The target is a leucine-rich repeat protein from Rotaria, annotated as a disease resistance R13L4/SHOC-2-like LRR domain-containing protein; the sequence used may represent one domain. The site spans a series of strands and adjoining loops that mix charged, aromatic and aliphatic side chains. All structures and binding effects described here are computed, not measured.

Target sequence: MFFINDVVPHTLSNLQRLHTLSIINTPINKMTEQLGTLQKLESLALDKCSLSQLPNLSGLSKLIRLSLPNNRLSKLEGLIEIRSLSLYKNLFTEIPTLVVPEALGRLDMNFNPVMDMSIVTSFTNLTELRLSETKISFIPPEIHELERLSFLDLAHTQINRIPRTILVMSSLQYLVVQRNAFPQEEIDSIKMELTKQQSKITLLI

Starting nanobody (VHH), numbered sequentially along the chain: DVQLVESGGGLVQPGGSLRLSCAASESISDFDAMAWYRQGPGEQRELVAVIIDRDRTYYADSVKGRFTISRDNAKNMVYLLMSNLRPEDTAVYYCNRLPNGPWGQGTQVTVSS

A model of the two together, with the target as the first chain:
Amino acid sequence: MFFINDVVPHTLSNLQRLHTLSIINTPINKMTEQLGTLQKLESLALDKCSLSQLPNLSGLSKLIRLSLPNNRLSKLEGLIEIRSLSLYKNLFTEIPTLVVPEALGRLDMNFNPVMDMSIVTSFTNLTELRLSETKISFIPPEIHELERLSFLDLAHTQINRIPRTILVMSSLQYLVVQRNAFPQEEIDSIKMELTKQQSKITLLI
Amino acid sequence: DVQLVESGGGLVQPGGSLRLSCAASESISDFDAMAWYRQGPGEQRELVAVIIDRDRTYYADSVKGRFTISRDNAKNMVYLLMSNLRPEDTAVYYCNRLPNGPWGQGTQVTVSS
């Protein structure tokens, strides 16, 4: 593992053996092309790096964990077989399409202006989905088809109801929907359904 | 897989305080939901507190106002500050990385006169 904080390296070429690289609070815009040469990387984290764009990352054939929190990104390309993706607090208006969507197990896009979550149904092995502080107003009913989804966070969005098929998902353990404008009758109905089903879902509402 | 080790339990009188600690074997971040659970004798494990992300927490009604969950990501630590303890708080306390983290041994808290 290699960690960079507040230091701007002249070159990354000496890091060819790294499996894990984490850079925080360090502007790296002039060095992003060199990141594509680190062919052994399995995990890359670029937190508060003042990024507005990244080059195509398809050269990172072993990359399975990518975390890009607190940047100004709106587009990502070249992700081949990502298992964990965090785009926390960026400028994405759409959830990225992925070449191997069934590889994705964890997606965090909290604090992005995303409006449409329908593509998440293609992430068939997803276990964690975080979309709080977004502009989402509609949950696709097909989300119940995600048989491994255990953690769903849609707090502080524009939703005003929850599809009842979500409340009976056997895989779901945590449903975080705080700070939404639910009518009280919807809140009561959700709680009644969970009781009726003897659900093990932990509801944070 | 992250490993979590709980500590800080003990015997305390009613009205007393304890701080539980949870050491993580790997980095934890503001994007990881971390929780404390507890399990009394013959009972099912129940949720006590969650730190959902950097800004959001949740508490079970039985502990609101008495317990505080916090984290120190630089030290890979999660804490549970328990105050005004009652005999019904007696349990083994576990921390967990949500949703599917493994369970450790926990730390025993006993509140008795």

Each design is made from, and compared with, the best so far, called the reference. Mutations are always in the binder.

Design 1 combines F31Q and N100Q. Phe31 in CDR1 rests against target Pro69 and Tyr88, its backbone hydrogen-bonded to Arg130, while Asn100 in CDR3 hydrogen-bonds to target Gln173. Predicted affinity is about the same, and the starting nanobody remains the reference. Gln31 keeps the Tyr88 contact and bonds through its backbone to target Arg106, whereas Gln100 only grazes Gln173, suggesting that the hydrogen bond there is dispensable.

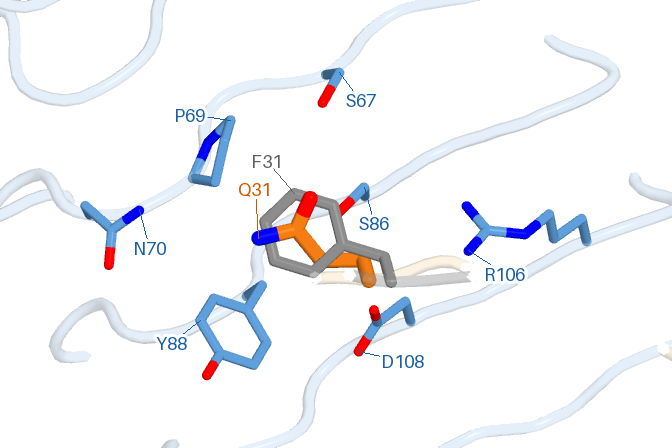
F31Q near target Pro69, Tyr88 and Arg106, with the old side chain gray, the new one orange and target residues blue. The close-ups each come from a single predicted structure, whose polar contacts are dashed; the text counts only contacts that most of the models share.

Design 2 replaces the same phenyl ring through F31P. The mutation is predicted to be tolerated, without displacing the reference. Pro31 meets target Tyr88 and Asp108 and preserves the backbone bond. Elsewhere, binder Arg97 pairs with target Glu128 but approaches Arg130, and binder Ile52 leaves target Leu204, so gains and losses may cancel.

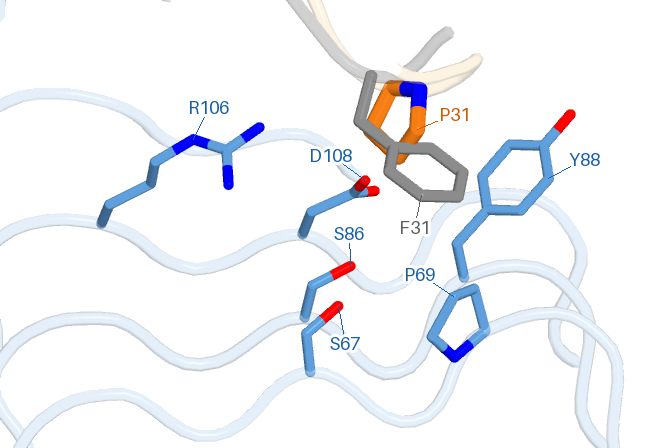
F31P beside target Pro69, Tyr88 and Asp108.

Design 3 carries D53L, removing a CDR2 carboxylate that lies near the like charge of target Asp153. Predicted binding is weaker. The complex cannot be modelled reliably, but leucine may suit these partly polar surroundings poorly despite relieving repulsion.

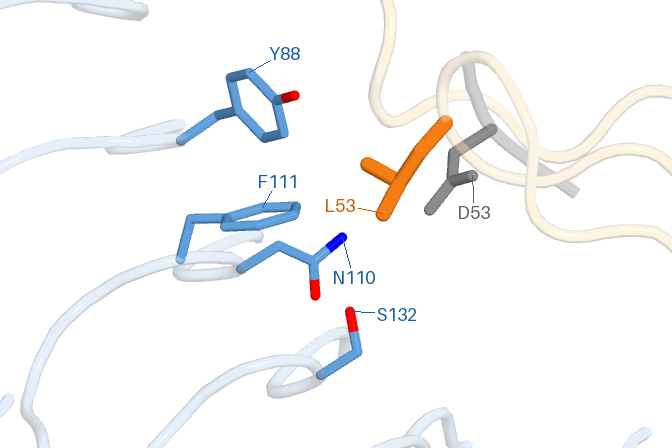
D53L with target Tyr88, Asn110, Phe111 and Ser132.

Design 4 pairs D32K with R56Y. Asp32 in CDR1 forms a salt bridge with target Arg106; Arg56 in CDR2 forms one with target Asp153, close to Arg179. The pair is expected to reduce affinity. No dependable binding geometry emerges, though a lysine facing Arg106 could turn attraction into repulsion.

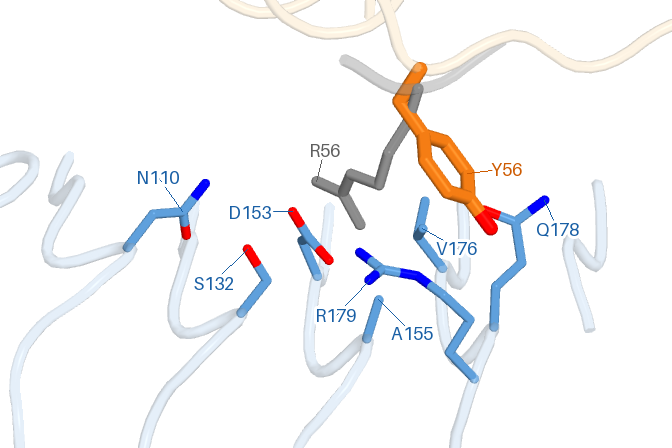
R56Y overlaid on the reference pose, near target Asp153 and Arg179.

Design 5 introduces F31I, D53E, R56E and N100R, altering the ring on target Tyr88, both charges near Asp153 and the hydrogen bond to Gln173. Predicted affinity is much lower, and the binder's placement is uncertain. Two glutamates near Asp153 could be repelled, but no mutation can be singled out.

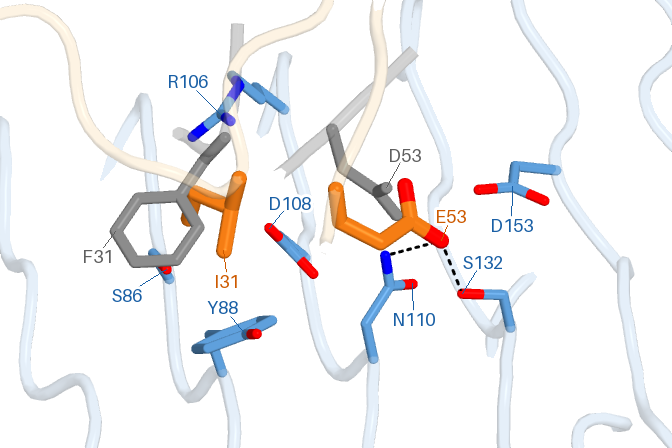
F31I and D53E with target Tyr88, Arg106, Asn110 and Asp153.

Design 6 contains R56K and P99V. Arg56 bridges to target Asp153, and Pro99 in CDR3 nestles against target Glu128, Ser150, Phe151 and Tyr174. These mutations are predicted to impair binding severely. Without a trustworthy structure, lost loop rigidity and altered salt-bridge geometry both remain possible causes.

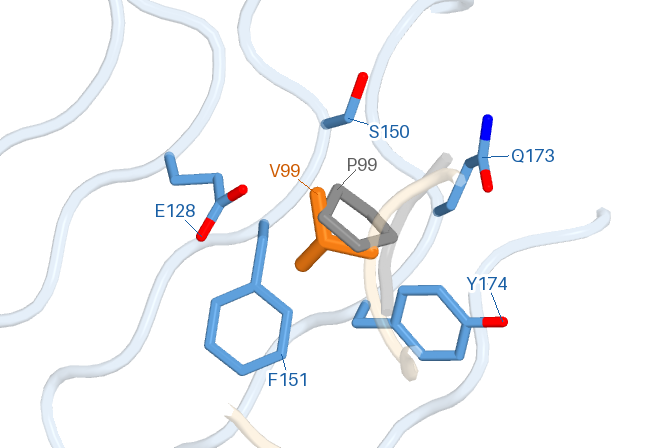
P99V overlaid on the reference pose, near target Glu128, Phe151 and Tyr174.

Design 7 brings together F31G, R54Q, Y58K and L98W. Phe31 contacts target Pro69 and Tyr88, and Arg54 brushes target Asn70 and Tyr88. Tyr58 lies on target Leu204, and Leu98 on target Phe151 and Tyr174. The set is predicted to be damaging. The binding mode is unresolved, but disturbing three hydrophobic contacts at once is a plausible cause.

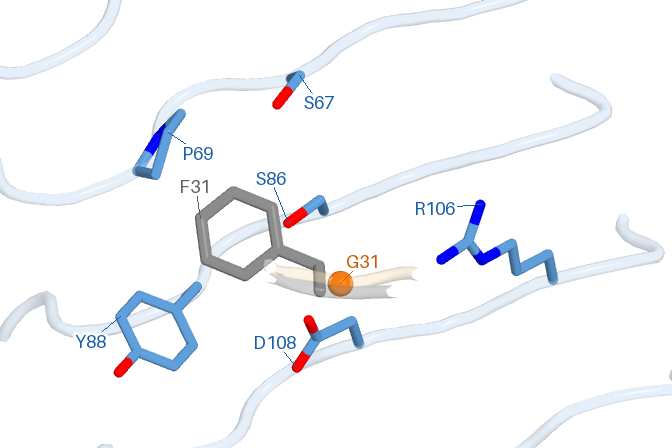
F31G overlaid on the reference pose, near target Pro69 and Tyr88.

Design 8 makes the CDR1 mutation A33D, where alanine touches target Phe151. Predicted affinity is lower. No clear arrangement is obtained; a carboxylate may be costly to strip of water beside an aromatic ring.

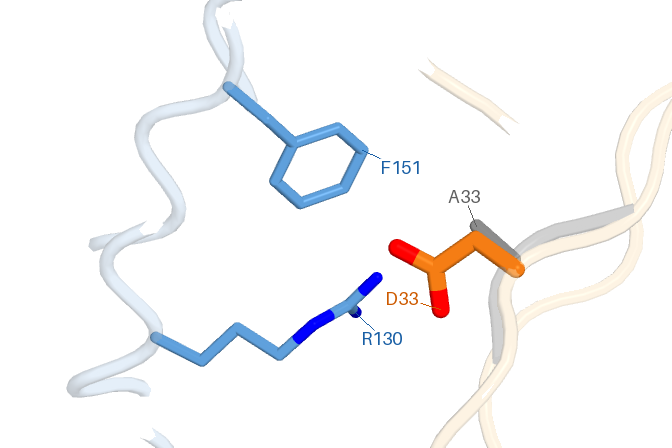
A33D overlaid on the reference pose, with target Arg130 and Phe151.

Design 9 combines I52L and D55G in CDR2. Ile52 contacts target Leu204, while Asp55 has no consistent partner. Predicted binding is much weaker. The modelled complex is unreliable, and contacts do not explain the result.

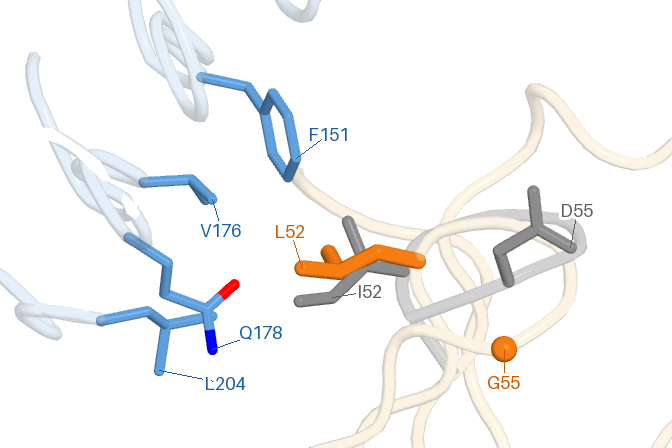
I52L and D55G with target Phe151, Val176 and Leu204.

Design 10 carries F31L and R56K, changing the ring against target Pro69 and Tyr88 and the salt bridge to Asp153. The pair is expected to reduce affinity sharply, and the binder finds no well-defined position. Both designs containing R56K fare very poorly, hinting that lysine is unsuitable here, although neither isolates it.

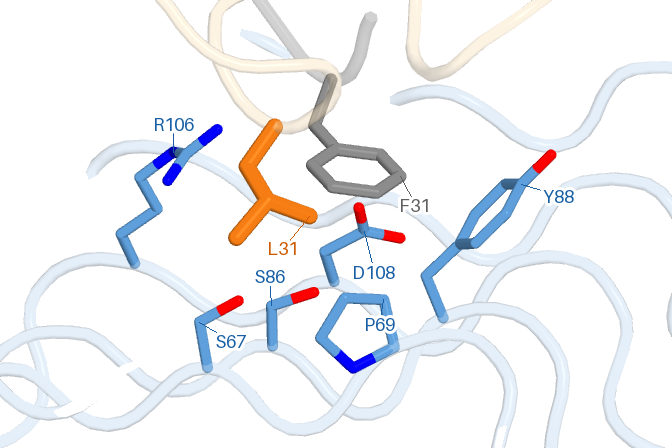
F31L beside target Pro69, Tyr88 and Asp108.

Design 11 places L98D in CDR3, where leucine lies against target Phe151 and Tyr174. The mutation is predicted to impair binding. Its new contacts are uncertain, but a charge probably substitutes poorly for hydrocarbon on this aromatic patch.

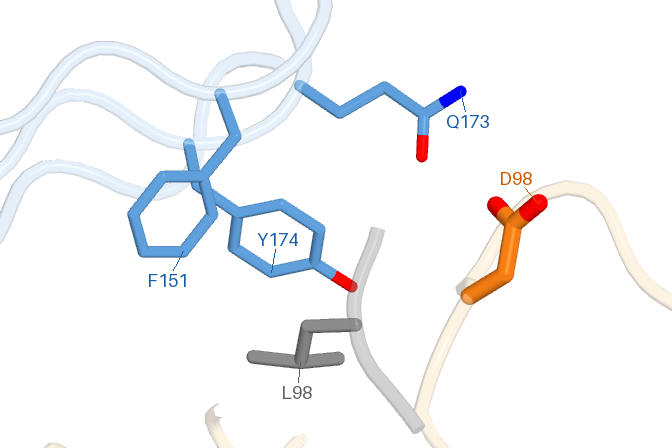
L98D overlaid on the reference pose, near target Phe151 and Tyr174.

Design 12 has I52L alone, at the residue touching target Leu204. Predicted affinity is much higher, and this design becomes the reference. Leu52 reaches target Val176, and binder Asp53 settles against target Tyr88. Moving the side-chain branch probably improves the fit of CDR2. The loss in design 9 therefore points to D55G, alone or in combination, perhaps because glycine loosens the loop.

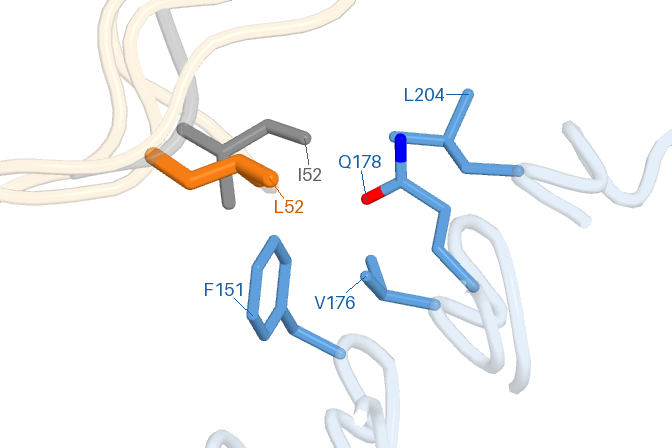
I52L with target Phe151, Val176, Gln178 and Leu204.

Design 13 adds F31P and M34I. In this reference, Phe31 touches target Pro69 and Tyr88 and makes a backbone bond to Arg106; Met34 in CDR1 has no lasting target contact. Predicted binding is far weaker. Pro31 keeps Tyr88, loses Pro69 and bonds to target Arg130. Binder Val50 gains target Leu204, but Leu52 loses Val176, and binder Asp53 and Arg54 approach like charges at target Asp153 and Lys89. Since F31P is tolerated in design 2, the cause may be M34I or the changed context.

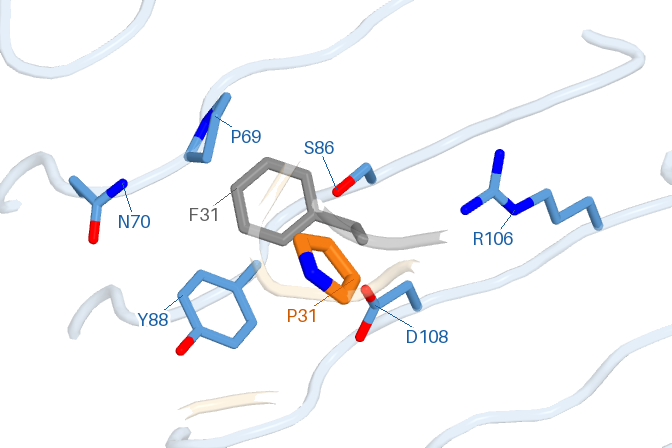
F31P near target Pro69, Tyr88 and Arg106.

Design 14 adds A33S and Y58W to design 12, at residues touching target Phe151 and Leu204, respectively. The pair is expected to enhance affinity and is carried forward. Ser33 retains Phe151 and hydrogen-bonds to target Arg130, while Trp58 covers target Gln178 as well as Leu204. The small hydroxyl, the broader ring or both may be responsible.

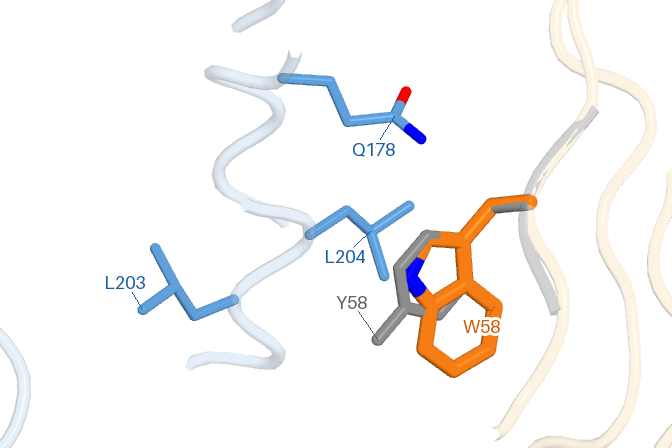
Y58W with target Gln178, Leu203 and Leu204.

Design 15 introduces M34I, R54Y, D55Y and R56S. Met34 and Asp55 lack stable target partners. Arg54 now pairs with target Asp47 near Lys48, and Arg56 engages target Ser132 and Asp153 near Arg179. The combination is predicted to be advantageous and is retained. Ile34 still makes no regular contact and Tyr54 skims target Tyr88, but Tyr55 lies against target Lys89 and Phe111, and Ser56 hydrogen-bonds to Arg179. Binder Asp30 gains target Lys48, Asn70 and Tyr88, while Ser33 loses target Phe151 and Pro99 loses target Ser150. New contacts and reduced repulsion plausibly outweigh the lost salt bridges, though individual contributions are unresolved.

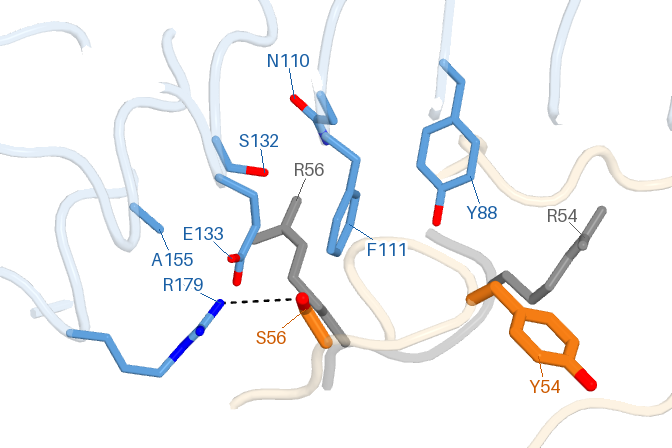
R56S and R54Y with target Tyr88, Phe111, Ser132 and Arg179.

Design 15 is the best overall, carrying A33S, M34I, I52L, R54Y, D55Y, R56S and Y58W. Its interface is modelled with confidence, and its predicted binding is much stronger than that of the starting nanobody.

Final sequence: DVQLVESGGGLVQPGGSLRLSCAASESISDFDSIAWYRQGPGEQRELVAVILDYYSTWYADSVKGRFTISRDNAKNMVYLLMSNLRPEDTAVYYCNRLPNGPWGQGTQVTVSS

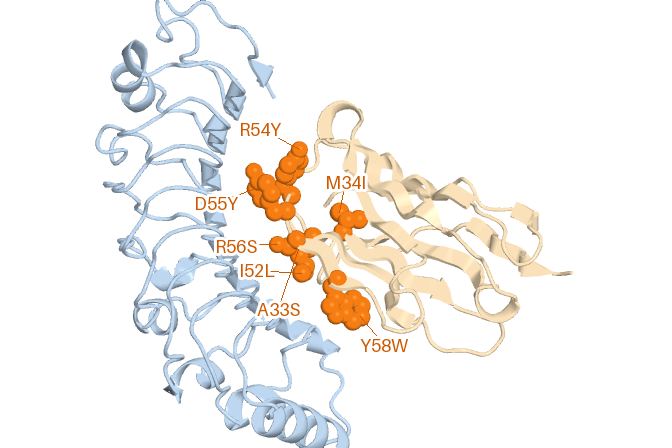
The final complex, with the target pale blue, the binder pale orange and side chains that differ from the start as orange spheres.

The predictions favor hydrophobic coverage of target Phe151, Tyr174, Val176 and Leu204. Binder Leu98 and Pro99 cover the aromatic pair, with framework Tyr37 hydrogen-bonding to Tyr174. Leu52, the only improvement isolated, spans the aliphatic pair, joined at Leu204 by binder Leu47, Val50 and Trp58. Around target Tyr88, the favored binder offers Phe31 for packing and Asp30 and Asp53 for polar bonds. An aromatic residue at 55 and small polar residues at 33 and 56 are supported only in combinations. The predictions argue against aspartate at 33 or 98 and leucine at 53 and, less certainly, against glycine at 55 and lysine at 32 or 56.